# Designing an antibody Fv against 4-carboxymuconolactone decarboxylase

The target was 4-carboxymuconolactone decarboxylase from Pseudomonadota.

Target sequence: MQDEQYQQGLSTRREVMGDAFVDRALAGTTPFTQPIQDHISRNAWGDVWQREGLDRKTRSLVTVAMLTALGKQHELKGHLRGALNNGATVQELQEVLLHAAVYCGIPASVDAFRTAAEVIDGA

Starting Fv, numbered sequentially along each chain: VH: QVQLQESGPGLVKPSETLSLTCTVSGGPVINESDLLTWIRQSPGKGLEWIGHIDDDGFVFYNPSLKSRLTISIDTSKTQFSLKLSSVTAADTAIYYCVRIEKKKKEKIWGQGTMVTVSS VL: DIQMTQSPSSLSASVGDRVTITCQASQDVYNLVNWYQQKPGKAPKLLIYDATSLQTGVPSRFSGSGSGTDFTFTISSLQPEDIATYFCQHHLPPTSAFGGGTKVEIK

All structures and binding effects here were computed, and experiments might tell a different story.

## Design 1

Let's begin in CDR-H1 with H:E32L/H:S33I, where H: and L: mark the antibody's chains and unprefixed residues belong to the target. H:E32 formed a salt bridge with K77, while H:S33 grazed K77 and R81.

Predicted affinity was far lower, so the starting Fv remained the current lead. The leucine only brushed R24, and the isoleucine found no lasting partner. Hydrophobic bulk probably suited this charged patch poorly, though neither replacement was tested alone.

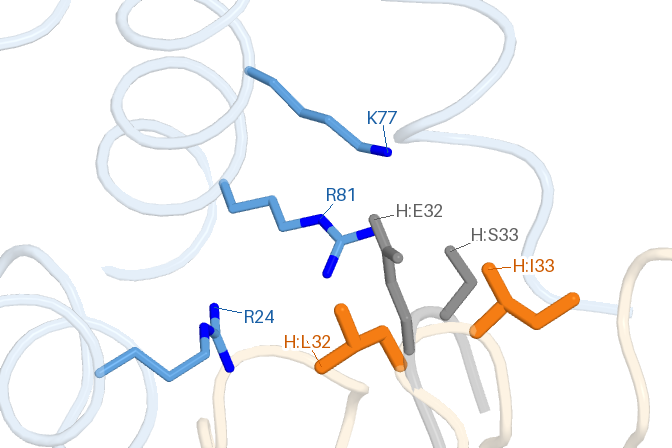
H:E32L/H:S33I near R24, K77 and R81, with old side chains in gray, new ones in orange and target residues in blue. Only one of the repeated predictions is pictured each time, with dashes for its possible hydrogen bonds; the text follows the consensus of the predictions, so the two can differ.

## Design 2

Next came H:D55S in CDR-H2. The aspartate had a salt bridge with R81 and a backbone hydrogen bond to R24.

Predicted binding hardly moved, and the replacement was left behind. Serine kept the hydrogen bond without the salt bridge, suggesting that this charge pair was dispensable.

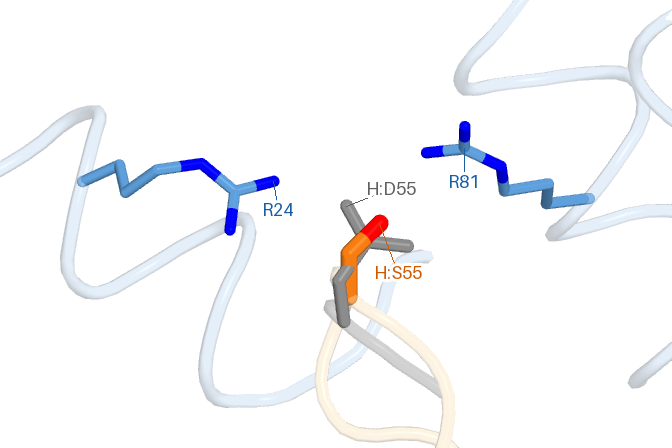
H:D55S beside R24 and R81.

## Design 3

In CDR-H3, H:K107R replaced a lysine that hydrogen-bonded to the backbone of A123, the last residue of the target sequence.

This was predicted to improve binding and became the current lead. Arginine made the same bond, while H:K102 newly reached E118 and A123. The broader guanidinium group may have held the target's tail better, although some contacts elsewhere disappeared.

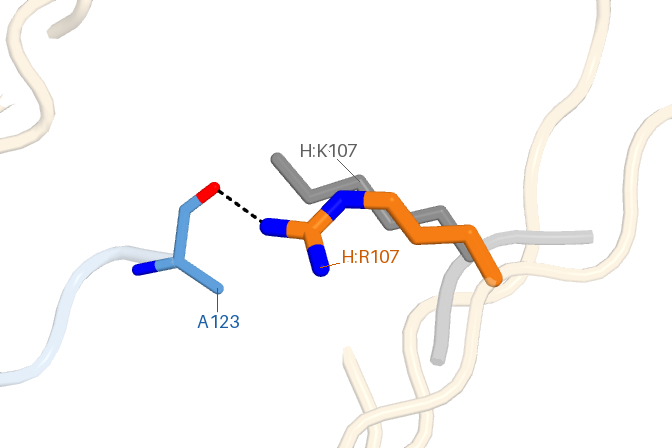
H:K107R beside A123.

## Design 4

H:G57R/L:H91K changed both chains. The CDR-H2 glycine scarcely met A20, while the CDR-L3 histidine lay against D121, G122 and A123, hydrogen-bonding to the tail's backbone.

The predicted effect was positive, and both replacements entered the current lead. H:R57 packed against A20 and R24, despite the like charge, and made a backbone hydrogen bond with F21. L:K91 added a salt bridge to D121. Either could have supplied the gain. Notice that it came even as the H:E32 salt bridge to K77 vanished.

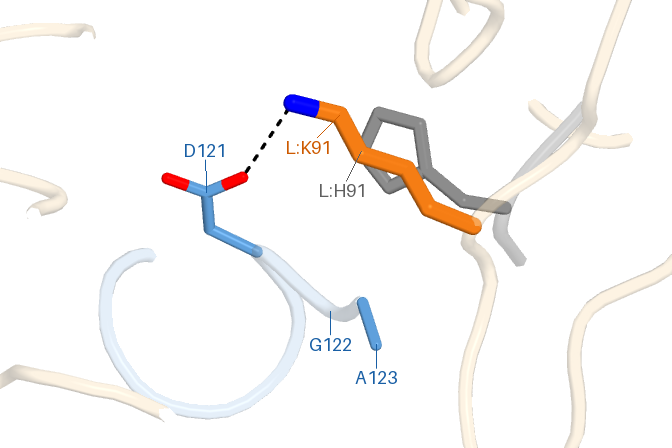
L:H91K with D121, G122 and A123.

## Design 5

Now consider H:L35A/L:Y30Q. H:L35, in CDR-H1, rested on G122 and A123. L:Y30, in CDR-L1, packed against V90 and Q94 and hydrogen-bonded to Q94.

The pair was expected to hurt binding badly and was dropped. Alanine no longer reached the tail, and glutamine merely skimmed V90, Q91 and I120. Lost packing at either site could explain the decline.

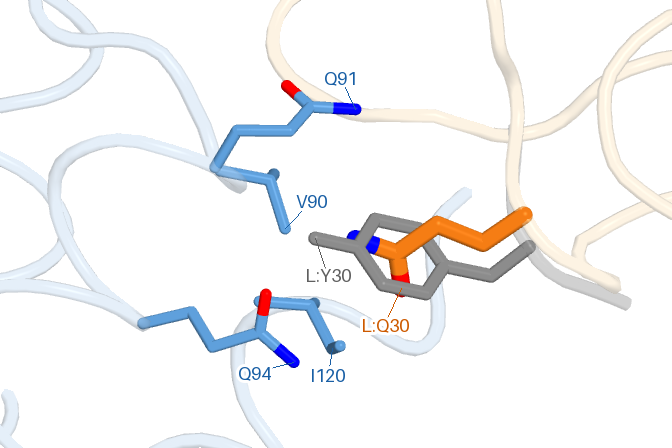
L:Y30Q near V90, Q91, Q94 and I120.

## Design 6

H:K102N/L:Y30I combined that tyrosine's position with one in CDR-H3. H:K102 had a salt bridge with E118, packed against D121 and bonded to the backbone of both.

Predicted affinity fell sharply, leaving the current lead in place. Asparagine bonded only to the G122 backbone, and isoleucine kept V90 but lost Q94. The acidic end of the target plausibly preferred a long, positive side chain, but the tyrosine's removal clouded that reading.

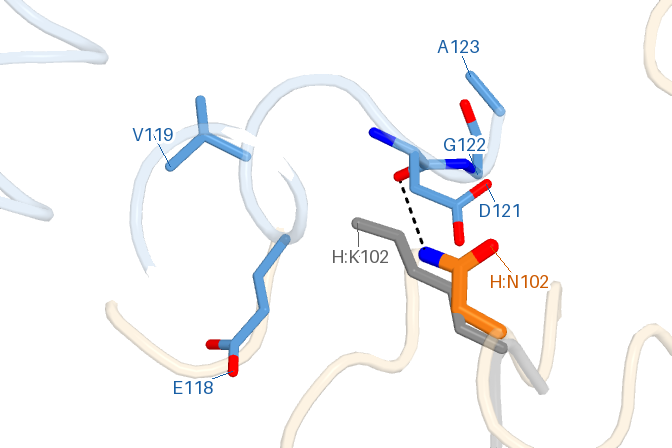
H:K102N alongside E118, V119, D121, G122 and A123.

## Design 7

H:S33G removed a CDR-H1 side chain that by now hydrogen-bonded to E118.

The replacement was expected to help, and it joined the current lead. Glycine made no stable contact, and several polar interactions elsewhere were lost, so the contacts did not explain the gain. Perhaps glycine let the loop adopt a more comfortable shape.

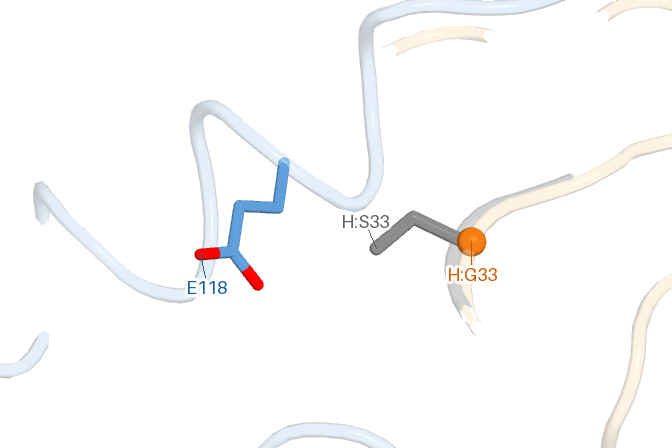
H:S33G near E118.

## Design 8

That brings us to H:F58W/L:L32G. The CDR-H2 phenylalanine nestled among the helical residues M17, F21, R81, G82 and N85, and the CDR-L1 leucine leaned on I120.

Together they were predicted to impair binding severely, and neither was kept. Tryptophan reached G78 but left N85, neighboring H:D56 and H:R57 lost contacts with F21, and glycine gave up I120. The larger ring may have crowded its site, or the missing leucine may have mattered more.

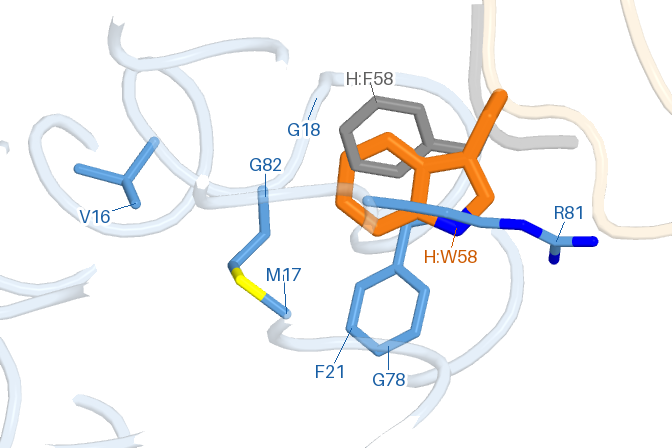
H:F58W among V16, M17, G18, F21, G78, R81 and G82.

## Design 9

L:Y30N/L:Q89V stayed within the light chain. L:Y30 still engaged V90 and Q94, while L:Q89 in CDR-L3 hydrogen-bonded to the A123 backbone.

The predicted effect was strongly negative, so the current lead stood. Neither new residue held onto the target, and H:L35 and H:H52 also lost A123. Asparagine was probably too short, and valine's side chain could not donate a hydrogen bond. Their separate costs remained unknown.

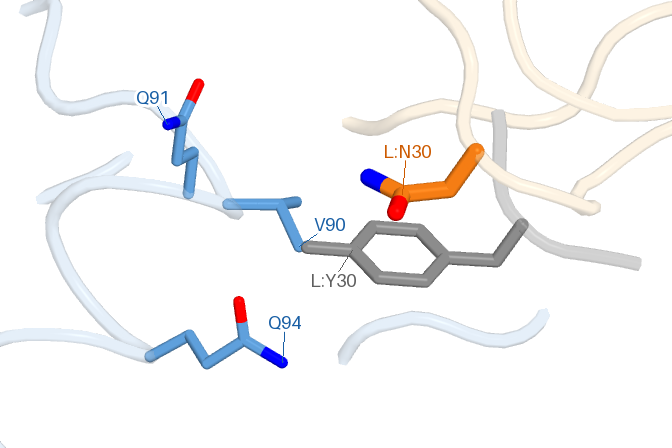
L:Y30N near V90, Q91 and Q94.

## Design 10

With H:L35I, the leucine against G122 and A123 became its isomer.

Predicted affinity was lower, and leucine stayed. Isoleucine touched the same residues, so the local contacts offered no clear explanation. Branching closer to the backbone may have fitted less well beside the tail.

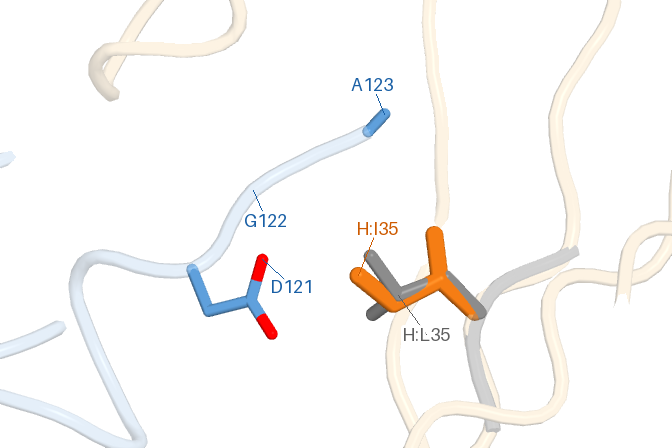
H:L35I with D121, G122 and A123.

## Design 11

H:F58A took away the ring lying among M17, F21, R81, G82 and N85.

This was predicted to impair binding greatly and was discarded. Alanine retained only R81. Here we had a replacement in isolation, and it suggested that the phenyl ring anchored the interface by filling the space between the target's helices.

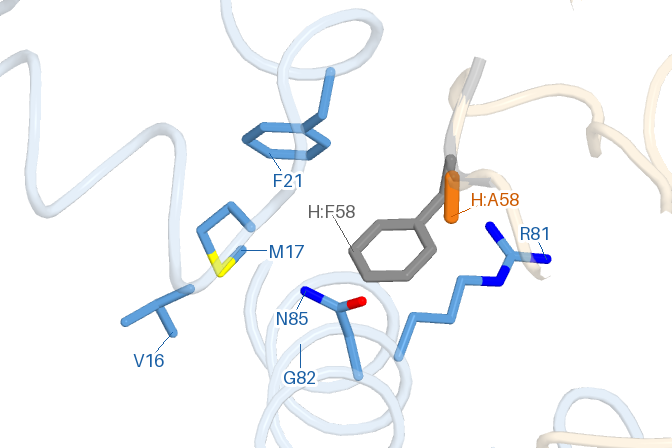
H:F58A with V16, M17, F21, R81, G82 and N85.

## Design 12

Then came H:D55E/L:P93V. By this point H:D55 made only glancing contact with R24, while the CDR-L3 proline packed against L84 and I120.

Predicted affinity was higher, and the pair was carried into the current lead. The longer glutamate formed a salt bridge with K77 and a backbone hydrogen bond to R24. Valine lost L84 but kept I120 and bonded to its backbone, something proline's lack of an amide hydrogen may have prevented. The credit could not be divided.

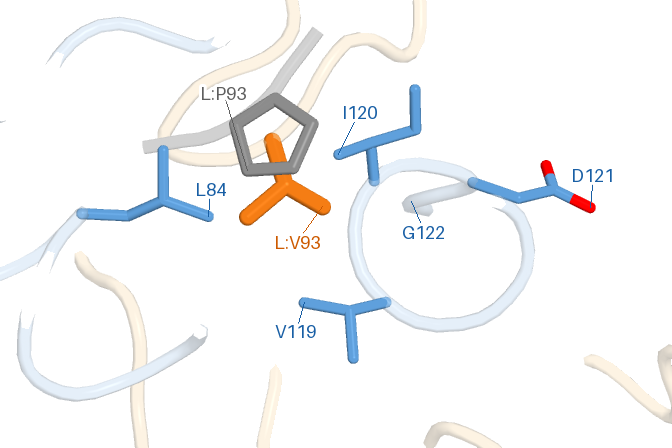
L:P93V near L84, V119, I120, D121 and G122.

## Design 13

H:F60Y added a hydroxyl to a CDR-H2 ring that rested on R81, L84 and N85.

The predicted effect was negative, and phenylalanine was retained. Tyrosine just grazed R81, and L:P94 lost its packing against L84. There may have been no room for a polar tip against this helix.

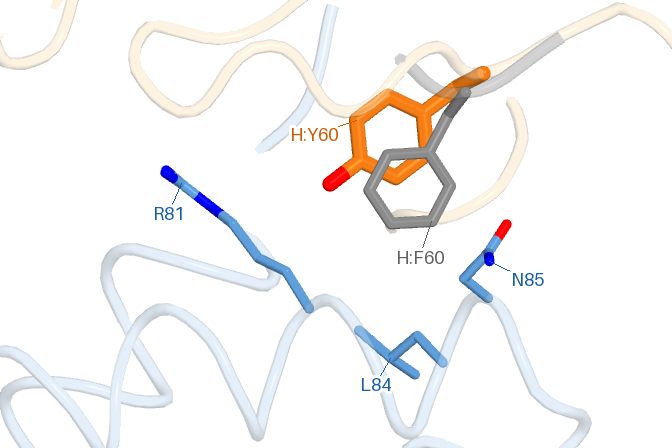
H:F60Y beside R81, L84 and N85.

## Design 14

L:L32V shortened the CDR-L1 leucine, which now contacted both I120 and D121.

Predicted affinity was essentially unchanged, and the current lead kept leucine. Valine made only faint contact with either residue, but added packing by L:Y30, L:K91 and L:V93 may have compensated.

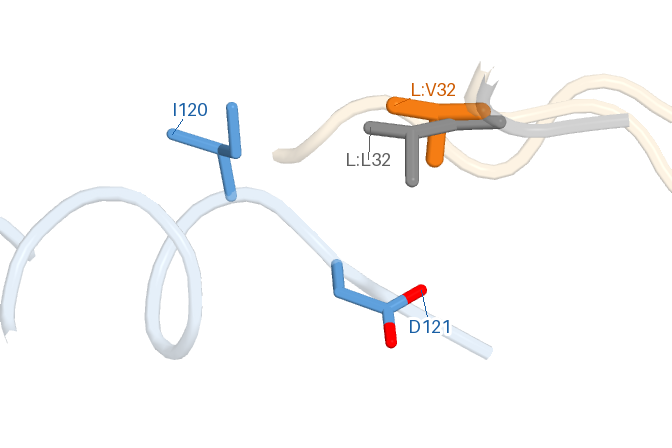
L:L32V near I120 and D121.

## Design 15

H:R57D reversed a charge in CDR-H2. The arginine lay against A20 and the similarly charged R24, with a backbone hydrogen bond to F21.

The predicted effect was about neutral, so arginine remained. Aspartate preserved those contacts and gained a salt bridge with R24. The shared packing and backbone bond apparently mattered more than charge.

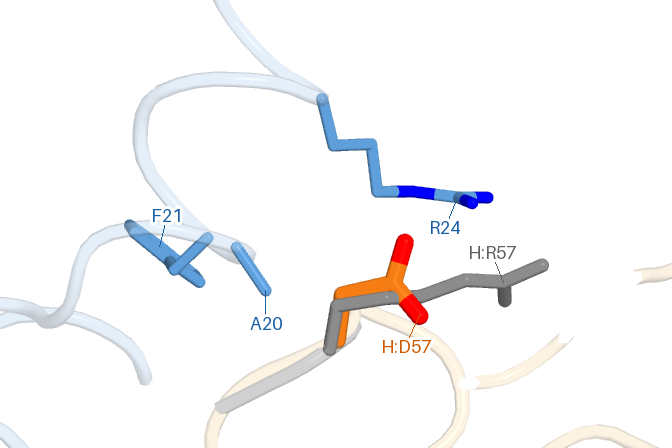
H:R57D with A20, F21 and R24.

## Design 16

H:D56N/H:F58V altered the same loop. H:D56 packed against F21 and R81 and formed a salt bridge with R81, while H:F58 occupied its site between the helices.

Binding was expected to suffer heavily, and the pair was rejected. Neutral asparagine lost R81, and valine kept only F21 and R81. Given the H:F58A result, the missing ring probably contributed, leaving the aspartate's importance uncertain.

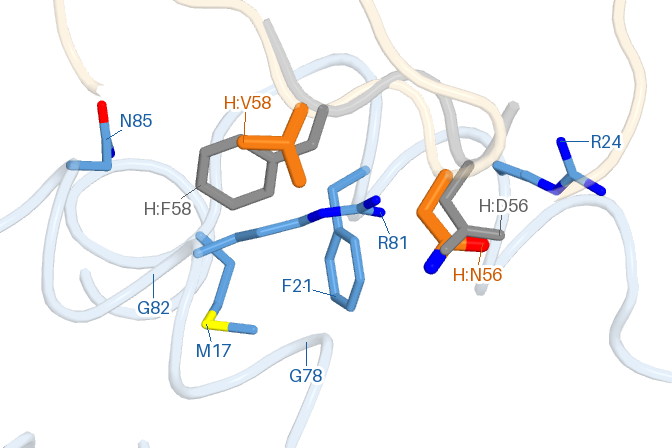
H:D56N/H:F58V among M17, F21, R24, G78, R81, G82 and N85.

## What this target wants from a binder

The best overall was design 12, carrying H:S33G/H:D55E/H:G57R/H:K107R/L:H91K/L:P93V. Its predicted binding was far stronger than that of the starting Fv, and its interface was modelled with confidence.

Final sequence: VH: QVQLQESGPGLVKPSETLSLTCTVSGGPVINEGDLLTWIRQSPGKGLEWIGHIDEDRFVFYNPSLKSRLTISIDTSKTQFSLKLSSVTAADTAIYYCVRIEKKKKERIWGQGTMVTVSS VL: DIQMTQSPSSLSASVGDRVTITCQASQDVYNLVNWYQQKPGKAPKLLIYDATSLQTGVPSRFSGSGSGTDFTFTISSLQPEDIATYFCQHKLVPTSAFGGGTKVEIK

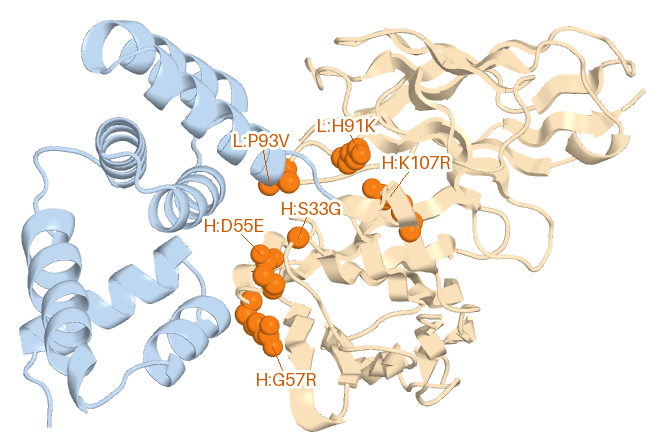
The final complex, with the target in pale blue, the binder in pale orange and side chains that differ from the start as orange spheres.

So what did the predictions favor? On the helices, they favored phenylalanine at H:58, against M17, F21 and G82, and at H:60, against L84 and N85. Acidic H:D54, H:E55 and H:D56 complemented K77 and R81, although no individual salt bridge was shown to be essential. L:Y30 covered V90 and Q94, and every design lacking it had much lower predicted affinity, though always with a second replacement.

Around the target's tail, the predictions favored leucine at H:35 and arginine at H:107. Positive H:K102 and L:K91 met E118 and D121, L:Q89 bonded to A123, and L:V93 held I120, but the support for these came from paired replacements. Away from the direct contacts, glycine was preferred at H:33.

The predictions argued against shrinking H:F58, adding a hydroxyl to H:F60 or putting isoleucine at H:35, and more tentatively against hydrophobic bulk at H:32 and H:33. They tolerated either charge at H:57 and a smaller valine at L:32. Across these models, preserving a close fit looked more dependable than adding a salt bridge.